Client: An arginine juts from a strand in this site, flanked by hydrophobic side chains. It belongs to my target, an aminotransferase class I/class II large domain-containing protein from the TACK group.

Target: MVGACIAALKQVQRQPGLVKKLWANTSYFKKGLQQLGFDTGQSQTPITPIMVGDSRLARKLADGMFDLKVFVLPIVYPMVAKDRARIRTIVTSAHSKRDLDFALDAFDKAGKKLGVV

Starting minibinder, 88 residues: VIEKKLKKKKKKIKKLITALKELIEEIKILTIQIKIIKRKIRKLKKKKNINKKKLKRLIIMLKIAKIQKILFEILIKILAKKLKKLIA

A model of the two together, with the target as the first chain:
């Protein structure tokens, strides 16, 4: 698991096409989240935050995503202020459109259930 | 003309600095998050009636957090090298 992720980053250094795909996947996923109504903040990296605000709500969203087999980390108190909570998302060049669409569908379902969107 | 090229370079440098600051902050957050998740796992294992679903979730979260920290550390090295070349 860890070795595969490190190898993927080293491949990005050697293969400019993988860098382009990484950013294409990031752009696609970010636009999808925005179209669903999520606040994706501002980021200069392939990290796409989902700004939630309330730490309890962010934890509930992450739990709902886990139940839908999409494993995301909530960033909540005490790591950040109670009202600055978010979900960290990262896509890679290895993600297919099908993988991204699966995750977007899960976010739509969990987000609507919790009233985040 | 030449002024426009310098402006573009300054904008690129600014974006790199912002990205590096973002990654450094994310690593700080992940370091704390890993400690918190480890503590929660230890606490859960001490209970007589272990919630197996919660334990599995925490173990997966810990693995993801550790992998993300390594990824961000590598990404910092890549971007710092790129920034060093731009300001040389």
């Amino acid at each position: 698991m860890v070795g595969a992720c490190i190898a993927a980053l080293k491949q990005v250094q050697r293969q400019p096409g993988l860098v382009k795909k990484l950013w294409a996947n990031t752009s696609y996923f970010k636009k999808g989240l925005q179209q669903l109504g999520f606040d994706t903040g501002q980021s200069q990296t392939p990290i796409t935050p989902i700004m939630v605000g309330d730490s309890r709500l962010a934890r509930k969203l992450a739990d709902g995503m886990f139940d839908l087999k999409v494993f995301v980390l909530p960033i909540v108190y005490p790591m950040v202020a109670k009202d600055r909570a978010r979900i960290r998302t990262i896509v890679t060049s290895a993600h297919s459109k099908r993988d991204l669409d699966f995750a977007l569908d899960a976010f739509d379902k969990a987000g609507k259930k919790l009233g985040v969107v | 003309v030449i002024e426009k090229k310098l402006k573009k370079k300054k904008k690129k440098i600014k974006k790199l600095i912002t990205a590096l600051k973002e990654l450094i902050e994310e690593i700080k957050i992940l370091t704390i998050q890993i400690k918190i998740i480890k503590r929660k796992i230890r606490k859960l294992k001490k209970k007589k009636n272990i919630n197996k679903k919660k334990l599995k979730r925490l173990i997966i979260m810990l693995k993801i957090a550790k992998i993300q920290k390594i990824l961000f550390e590598i990404l910092i090295k890549i971007l710092a090298k790129k920034l060093k070349k731009l300001i040389a």

Consultant: That is target Arg88, and both binder helices reach it. All structures and binding changes here are computed predictions, not laboratory measurements.

Client: Do the binder substitutions Glu22→Leu and Glu26→Lys bring stronger binding?

Consultant: No, predicted binding weakens sharply. Glu22 originally hydrogen-bonds to the target's Ser43–Thr45 loop, and Glu26 forms salt bridges with target Arg86 and Arg88. The mutant cannot be placed reliably, so lost hydrogen bonds and charge repulsion are only plausible causes.

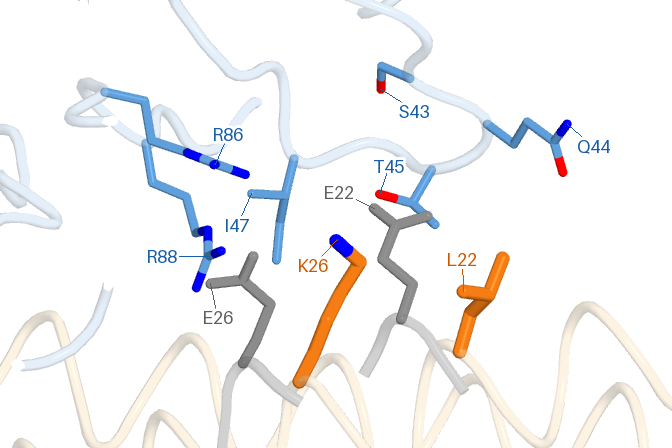
Glu22→Leu and Glu26→Lys near target Ser43, Thr45, Arg86 and Arg88, with old side chains gray, new ones orange and target residues blue. Throughout, dashed lines are the polar contacts of just the one model drawn; some don't hold up in repeat predictions, and the text doesn't count them.

Client: I only have budget for improvements. Does Leu30→Asp with Ile60→Thr qualify?

Consultant: It qualifies; predicted binding goes up, making this the current lead. On the first helix, Asp30 turns a simple contact with target Arg88 into a salt bridge. On the second, Thr60 keeps isoleucine's contacts with target Phe66 and Phe71. Charge pairing may help, but neither substitution appears alone.

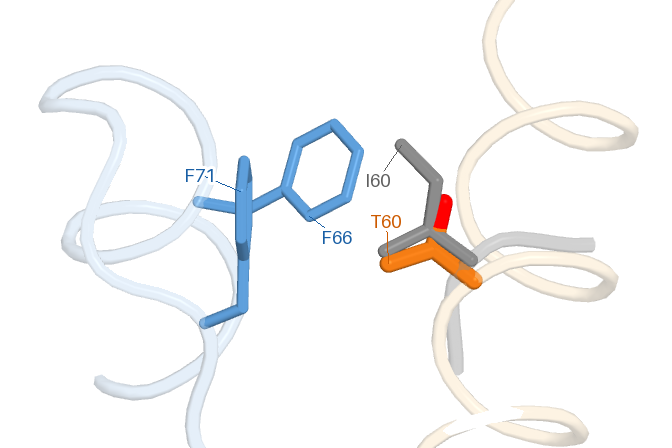
Ile60→Thr beside target Phe66 and Phe71.

Client: If we swap in Glu26→Tyr and Ile70→Phe, does the binder hold on differently?

Consultant: Yes, its modelled hold is far weaker. Tyr26 still touches target Ile47 but gives up the arginine salt bridges, while Phe70 meets target Ile6 as isoleucine does. A bulky ring may fit poorly beside the arginines.

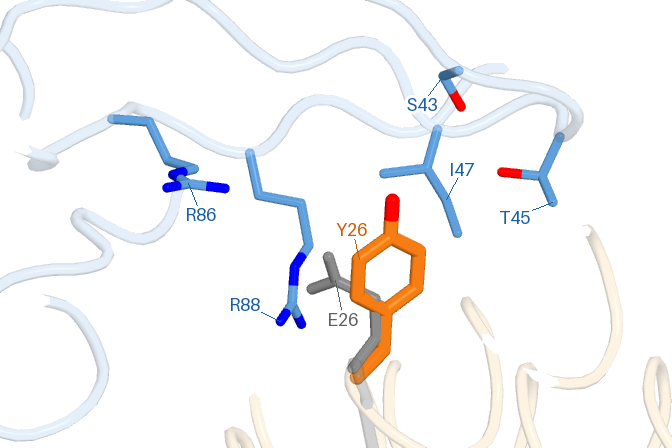
Glu26→Tyr near target Ile47, Arg86 and Arg88.

Client: Predict how Glu26→Gln with Ile70→Lys affects complex formation.

Consultant: It is predicted to be about unaffected, so the current lead stays. Gln26 trades the salt bridges for a hydrogen bond to target Arg88, and Lys70 lets go of target Ile6. A neutral polar residue of glutamate's length apparently suffices here.

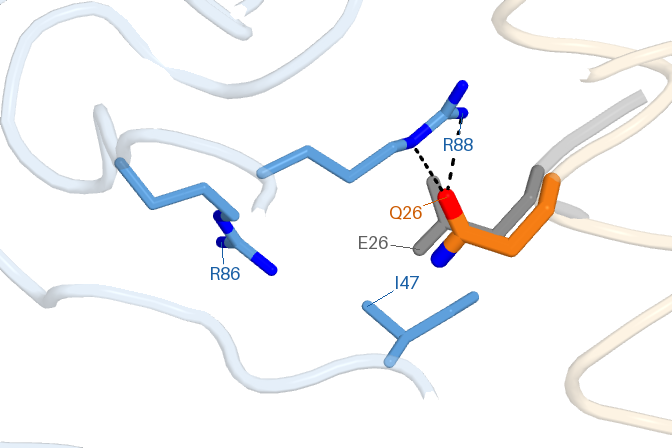
Glu26→Gln near target Ile47, Arg86 and Arg88.

Client: Do Leu23→Arg and Lys53→Arg make this a better binder?

Consultant: No, a far worse one in the prediction. Both keep their target partners, Thr45 and Asp67 respectively, but the first helix loses contacts with target Ser43 and Gln44. Replacing leucine may unsettle its seat on that loop.

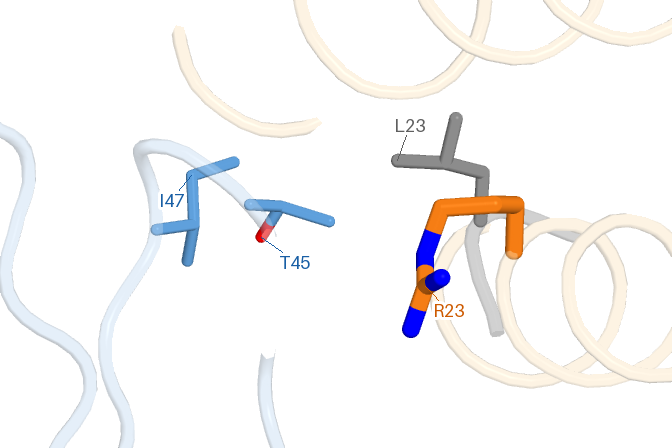
Leu23→Arg beside target Thr45 and Ile47.

Client: Do Lys15→Gln, Leu23→Asn and Ile74→Met strengthen binding over the current lead?

Consultant: No, computed binding weakens greatly. Position 15 stays peripheral, Asn23 only grazes target Thr45, and Met74 exchanges target Gln13 for Leu9. The same loop contacts disappear, again suggesting a supporting role for Leu23.

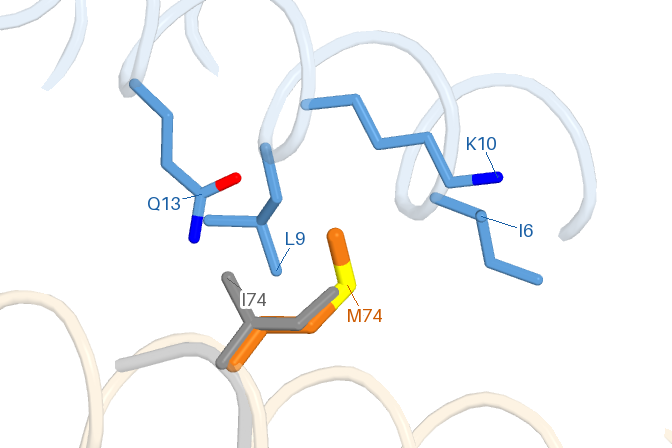
Ile74→Met near target Leu9, Lys10 and Gln13.

Client: Does Lys56→Thr with Gln68→Tyr earn a place in my budget?

Consultant: It doesn't; predicted binding drops steeply. Position 56 hardly reaches the target either way. Tyr68 adds hydrophobic contacts with target Val2 and Leu73 but loses glutamine's hydrogen bond to Arg88, possibly a poor trade.

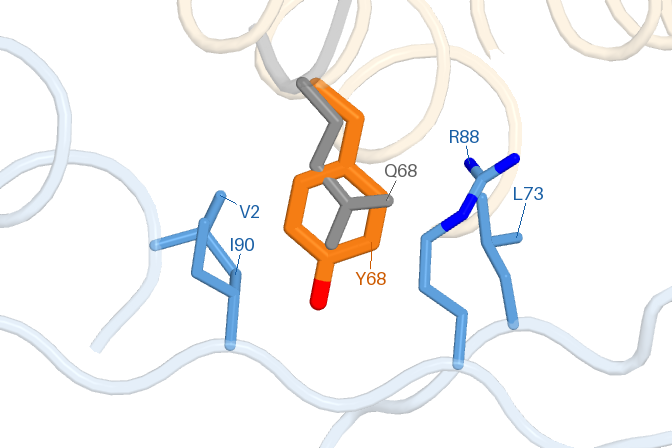
Gln68→Tyr among target Val2, Leu73, Arg88 and Ile90.

Client: With Met61→Phe and Ile74→Gln, does the grip change?

Consultant: Yes, this mutant is predicted to hold on better and becomes the current lead. Phe61 keeps methionine's contacts with target Leu73 and Pro74 and adds Ala62 and Phe66, a patch that should suit a ring. Gln74 hydrogen-bonds to target Gln13, which isoleucine merely touches. Either could contribute.

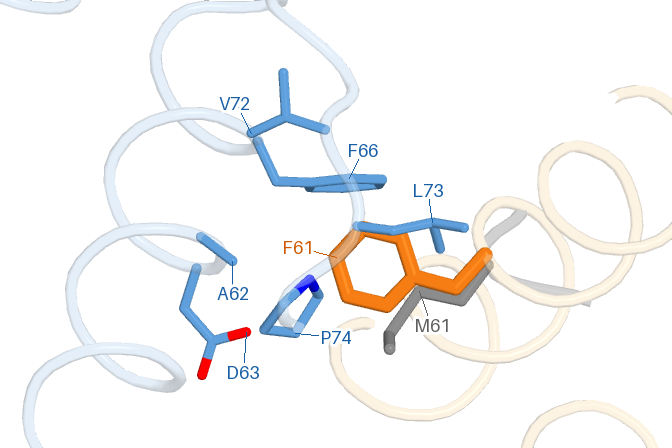
Met61→Phe among target Ala62, Phe66, Leu73 and Pro74.

Client: What do Ile29→Tyr, Lys53→His and Ile64→Val do to complex formation?

Consultant: It is predicted to be favoured, and all three join the current lead. Tyr29 extends the contact with target Ile75 and Met79 to Val80. His53 replaces a salt bridge to target Asp67 with a hydrogen bond and leans on Phe66. The smaller Val64 retains only target Leu73. Broader ring contacts may outweigh the losses, which include binder Glu26's bridge to target Arg86.

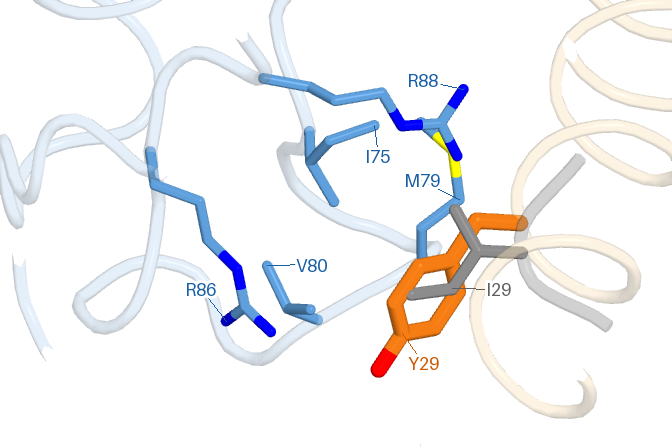
Ile29→Tyr beside target Ile75, Met79 and Val80.

Client: Is the binder better with Glu26→Asp and Phe72→Tyr?

Consultant: No, it is predicted to be much worse. Asp26 keeps glutamate's partners, and Tyr72 hydrogen-bonds to target Arg88 instead of resting against it. These contacts hardly explain the drop, though some with the target's Ser43–Thr45 loop also vanish.

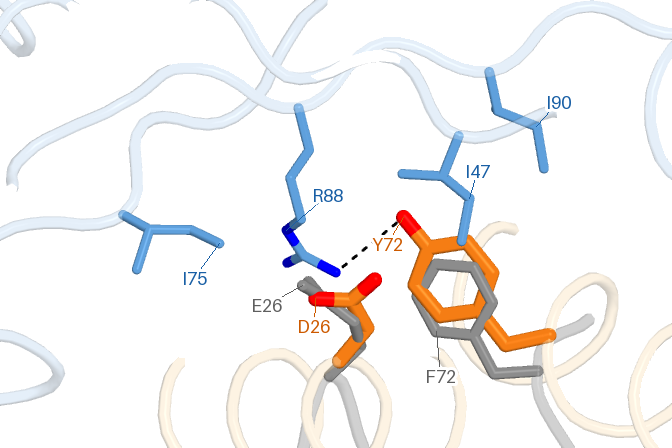
Phe72→Tyr and Glu26→Asp around target Ile47, Arg88 and Ile90.

Client: Does stronger binding result from Lys15→Arg, Thr18→Leu and Ile67→Asp?

Consultant: No; predicted binding roughly matches the current lead, which stays. Positions 15 and 18 meet target Gln44 much as before, and Asp67 keeps target Ile6 while losing Val2. These positions seem tolerant.

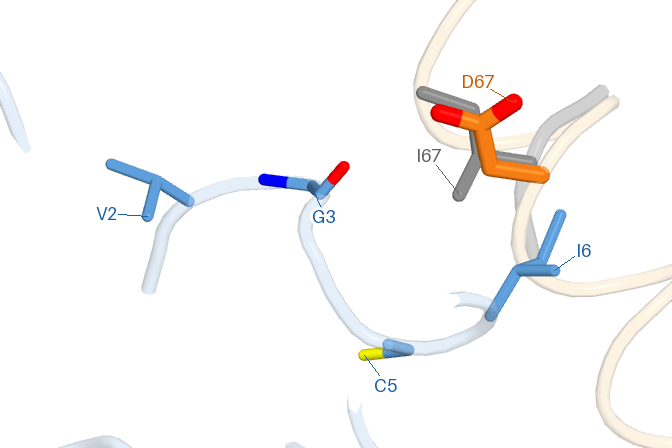
Ile67→Asp near target Val2 and Ile6.

Client: Is Ile67→Met with Phe72→Glu worth funding?

Consultant: It isn't; expected binding falls sharply. Met67 slips away from target Val2 and Ile6. Glu72 gains a salt bridge to target Arg88 but loses the ring's contact with Ile90, suggesting that charge cannot replace hydrophobic coverage here.

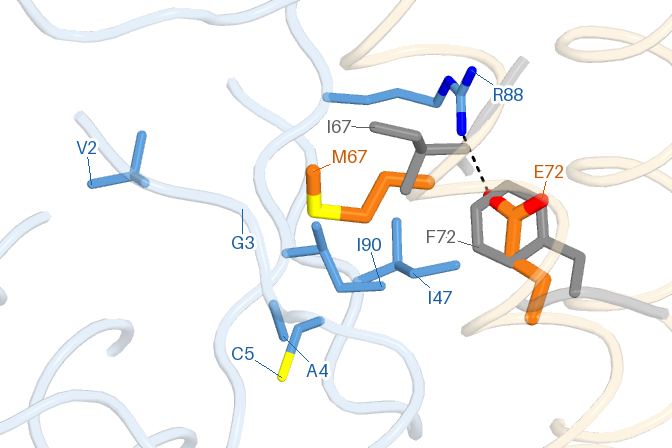
Ile67→Met and Phe72→Glu near target Val2, Cys5, Ile47, Arg88 and Ile90.

Client: Would Glu22→Asp, Glu26→Gln and Phe61→Lys alter the hold?

Consultant: Yes, the modelled hold loosens greatly. The shorter Asp22 hydrogen-bonds to target Thr45 instead of Ser43 and Gln44. Lys61 bridges to target Asp63 but leaves Ala62 and Leu73. Gln26 loses the salt bridge to target Arg88, yet is tolerated in an earlier mutant, so suspicion falls more on its companions.

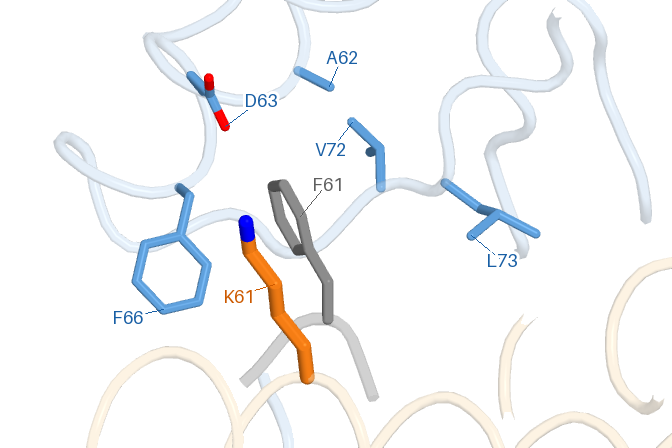
Phe61→Lys among target Ala62, Asp63, Phe66 and Leu73.

Client: What is the forecast for the complex with Ala65→Ser and Ile78→Ala?

Consultant: Its formation is predicted to be essentially unchanged, and neither substitution is kept. Position 65 still just brushes target Leu73, while Ala78 largely withdraws from target Gln13, apparently a dispensable contact.

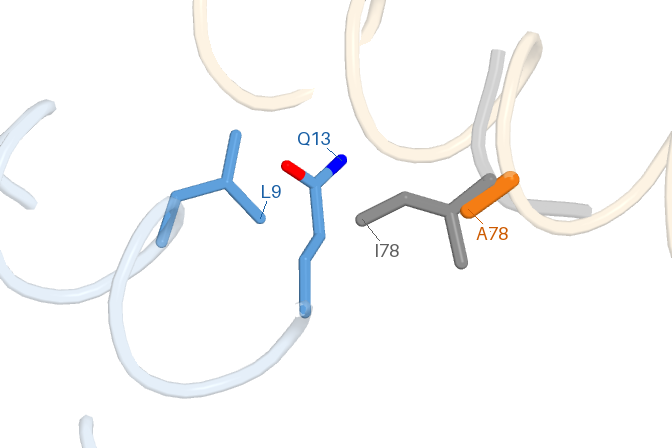
Ile78→Ala near target Leu9 and Gln13.

Client: Do Ile67→Met and Phe72→Asn improve the binder?

Consultant: No, the prediction is far worse. Met67 loses target Val2, and Asn72 scarcely reaches target Ile47, Arg88 and Ile90, which phenylalanine covers. Since position 67 tolerates aspartate, the missing ring is the likelier cause, though methionine is not cleared.

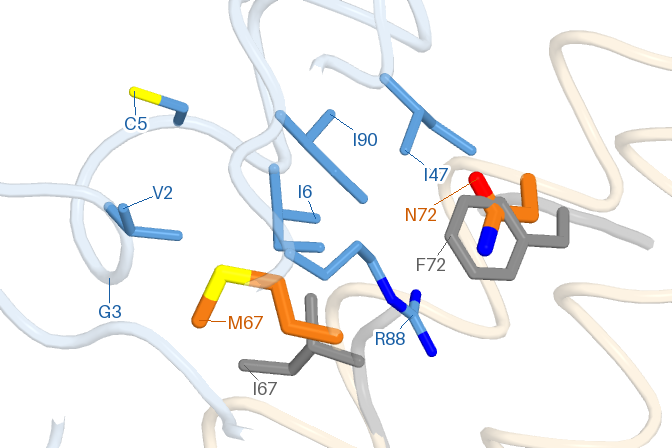
Ile67→Met and Phe72→Asn near target Val2, Ile6, Ile47, Arg88 and Ile90.

Client: Does a mutant with Glu26→Trp and Val64→Phe bind more strongly than the current lead?

Consultant: No, predicted binding is much weaker. Trp26 reaches target Ile75 but forfeits the polar bonds to Arg88, while Phe64 moves from target Leu73 to Val2 and Phe71. Either ring may disturb the fit.

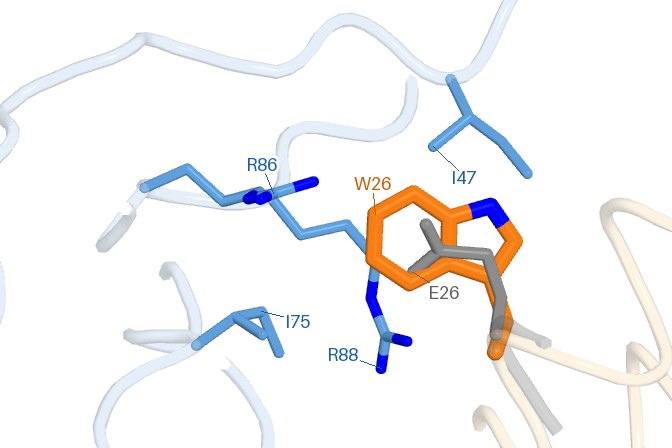
Glu26→Trp among target Ile47, Ile75, Arg86 and Arg88.

Client: Which design is best overall?

Consultant: The one carrying Ile29→Tyr, Leu30→Asp, Lys53→His, Ile60→Thr, Met61→Phe, Ile64→Val and Ile74→Gln. Its interface is confidently modelled, and it is predicted to bind far better than the start.

Final sequence: VIEKKLKKKKKKIKKLITALKELIEEIKYDTIQIKIIKRKIRKLKKKKNINKHKLKRLITFLKVAKIQKILFEQLIKILAKKLKKLIA

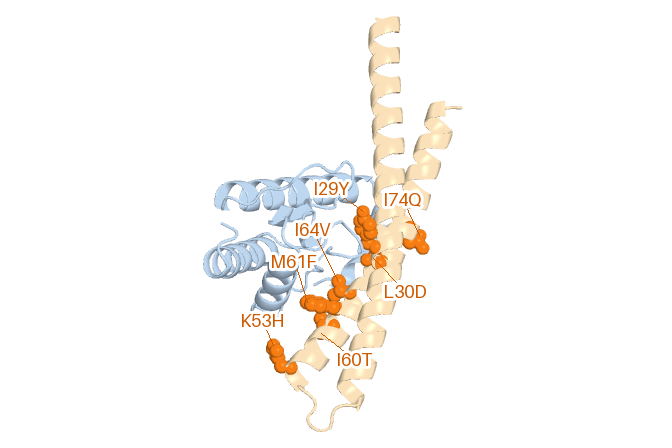
The final complex, with the target pale blue, the binder pale orange and side chains differing from the start as orange spheres.

Client: So what does this target want?

Consultant: The predictions favour surrounding target Arg88 with the binder's acidic Glu26 and Asp30, hydrogen-bonding Gln68 and hydrophobic Phe72. They favour binder Glu22 and Leu23 against the target's Ser43–Thr45 loop, an aromatic at binder position 29 against target Met79 and Val80, and rings at 53 and 61 around target Phe66. Along the target's first helix, binder Leu71, Gln74 and Leu75 cover its Leu9.

They argue against large rings or positive charge at binder position 26, tyrosine at 68, and polar replacements for Leu23, Phe61 or Phe72, even those offering a new salt bridge. Every mutant combines substitutions, so each positional preference remains an inference.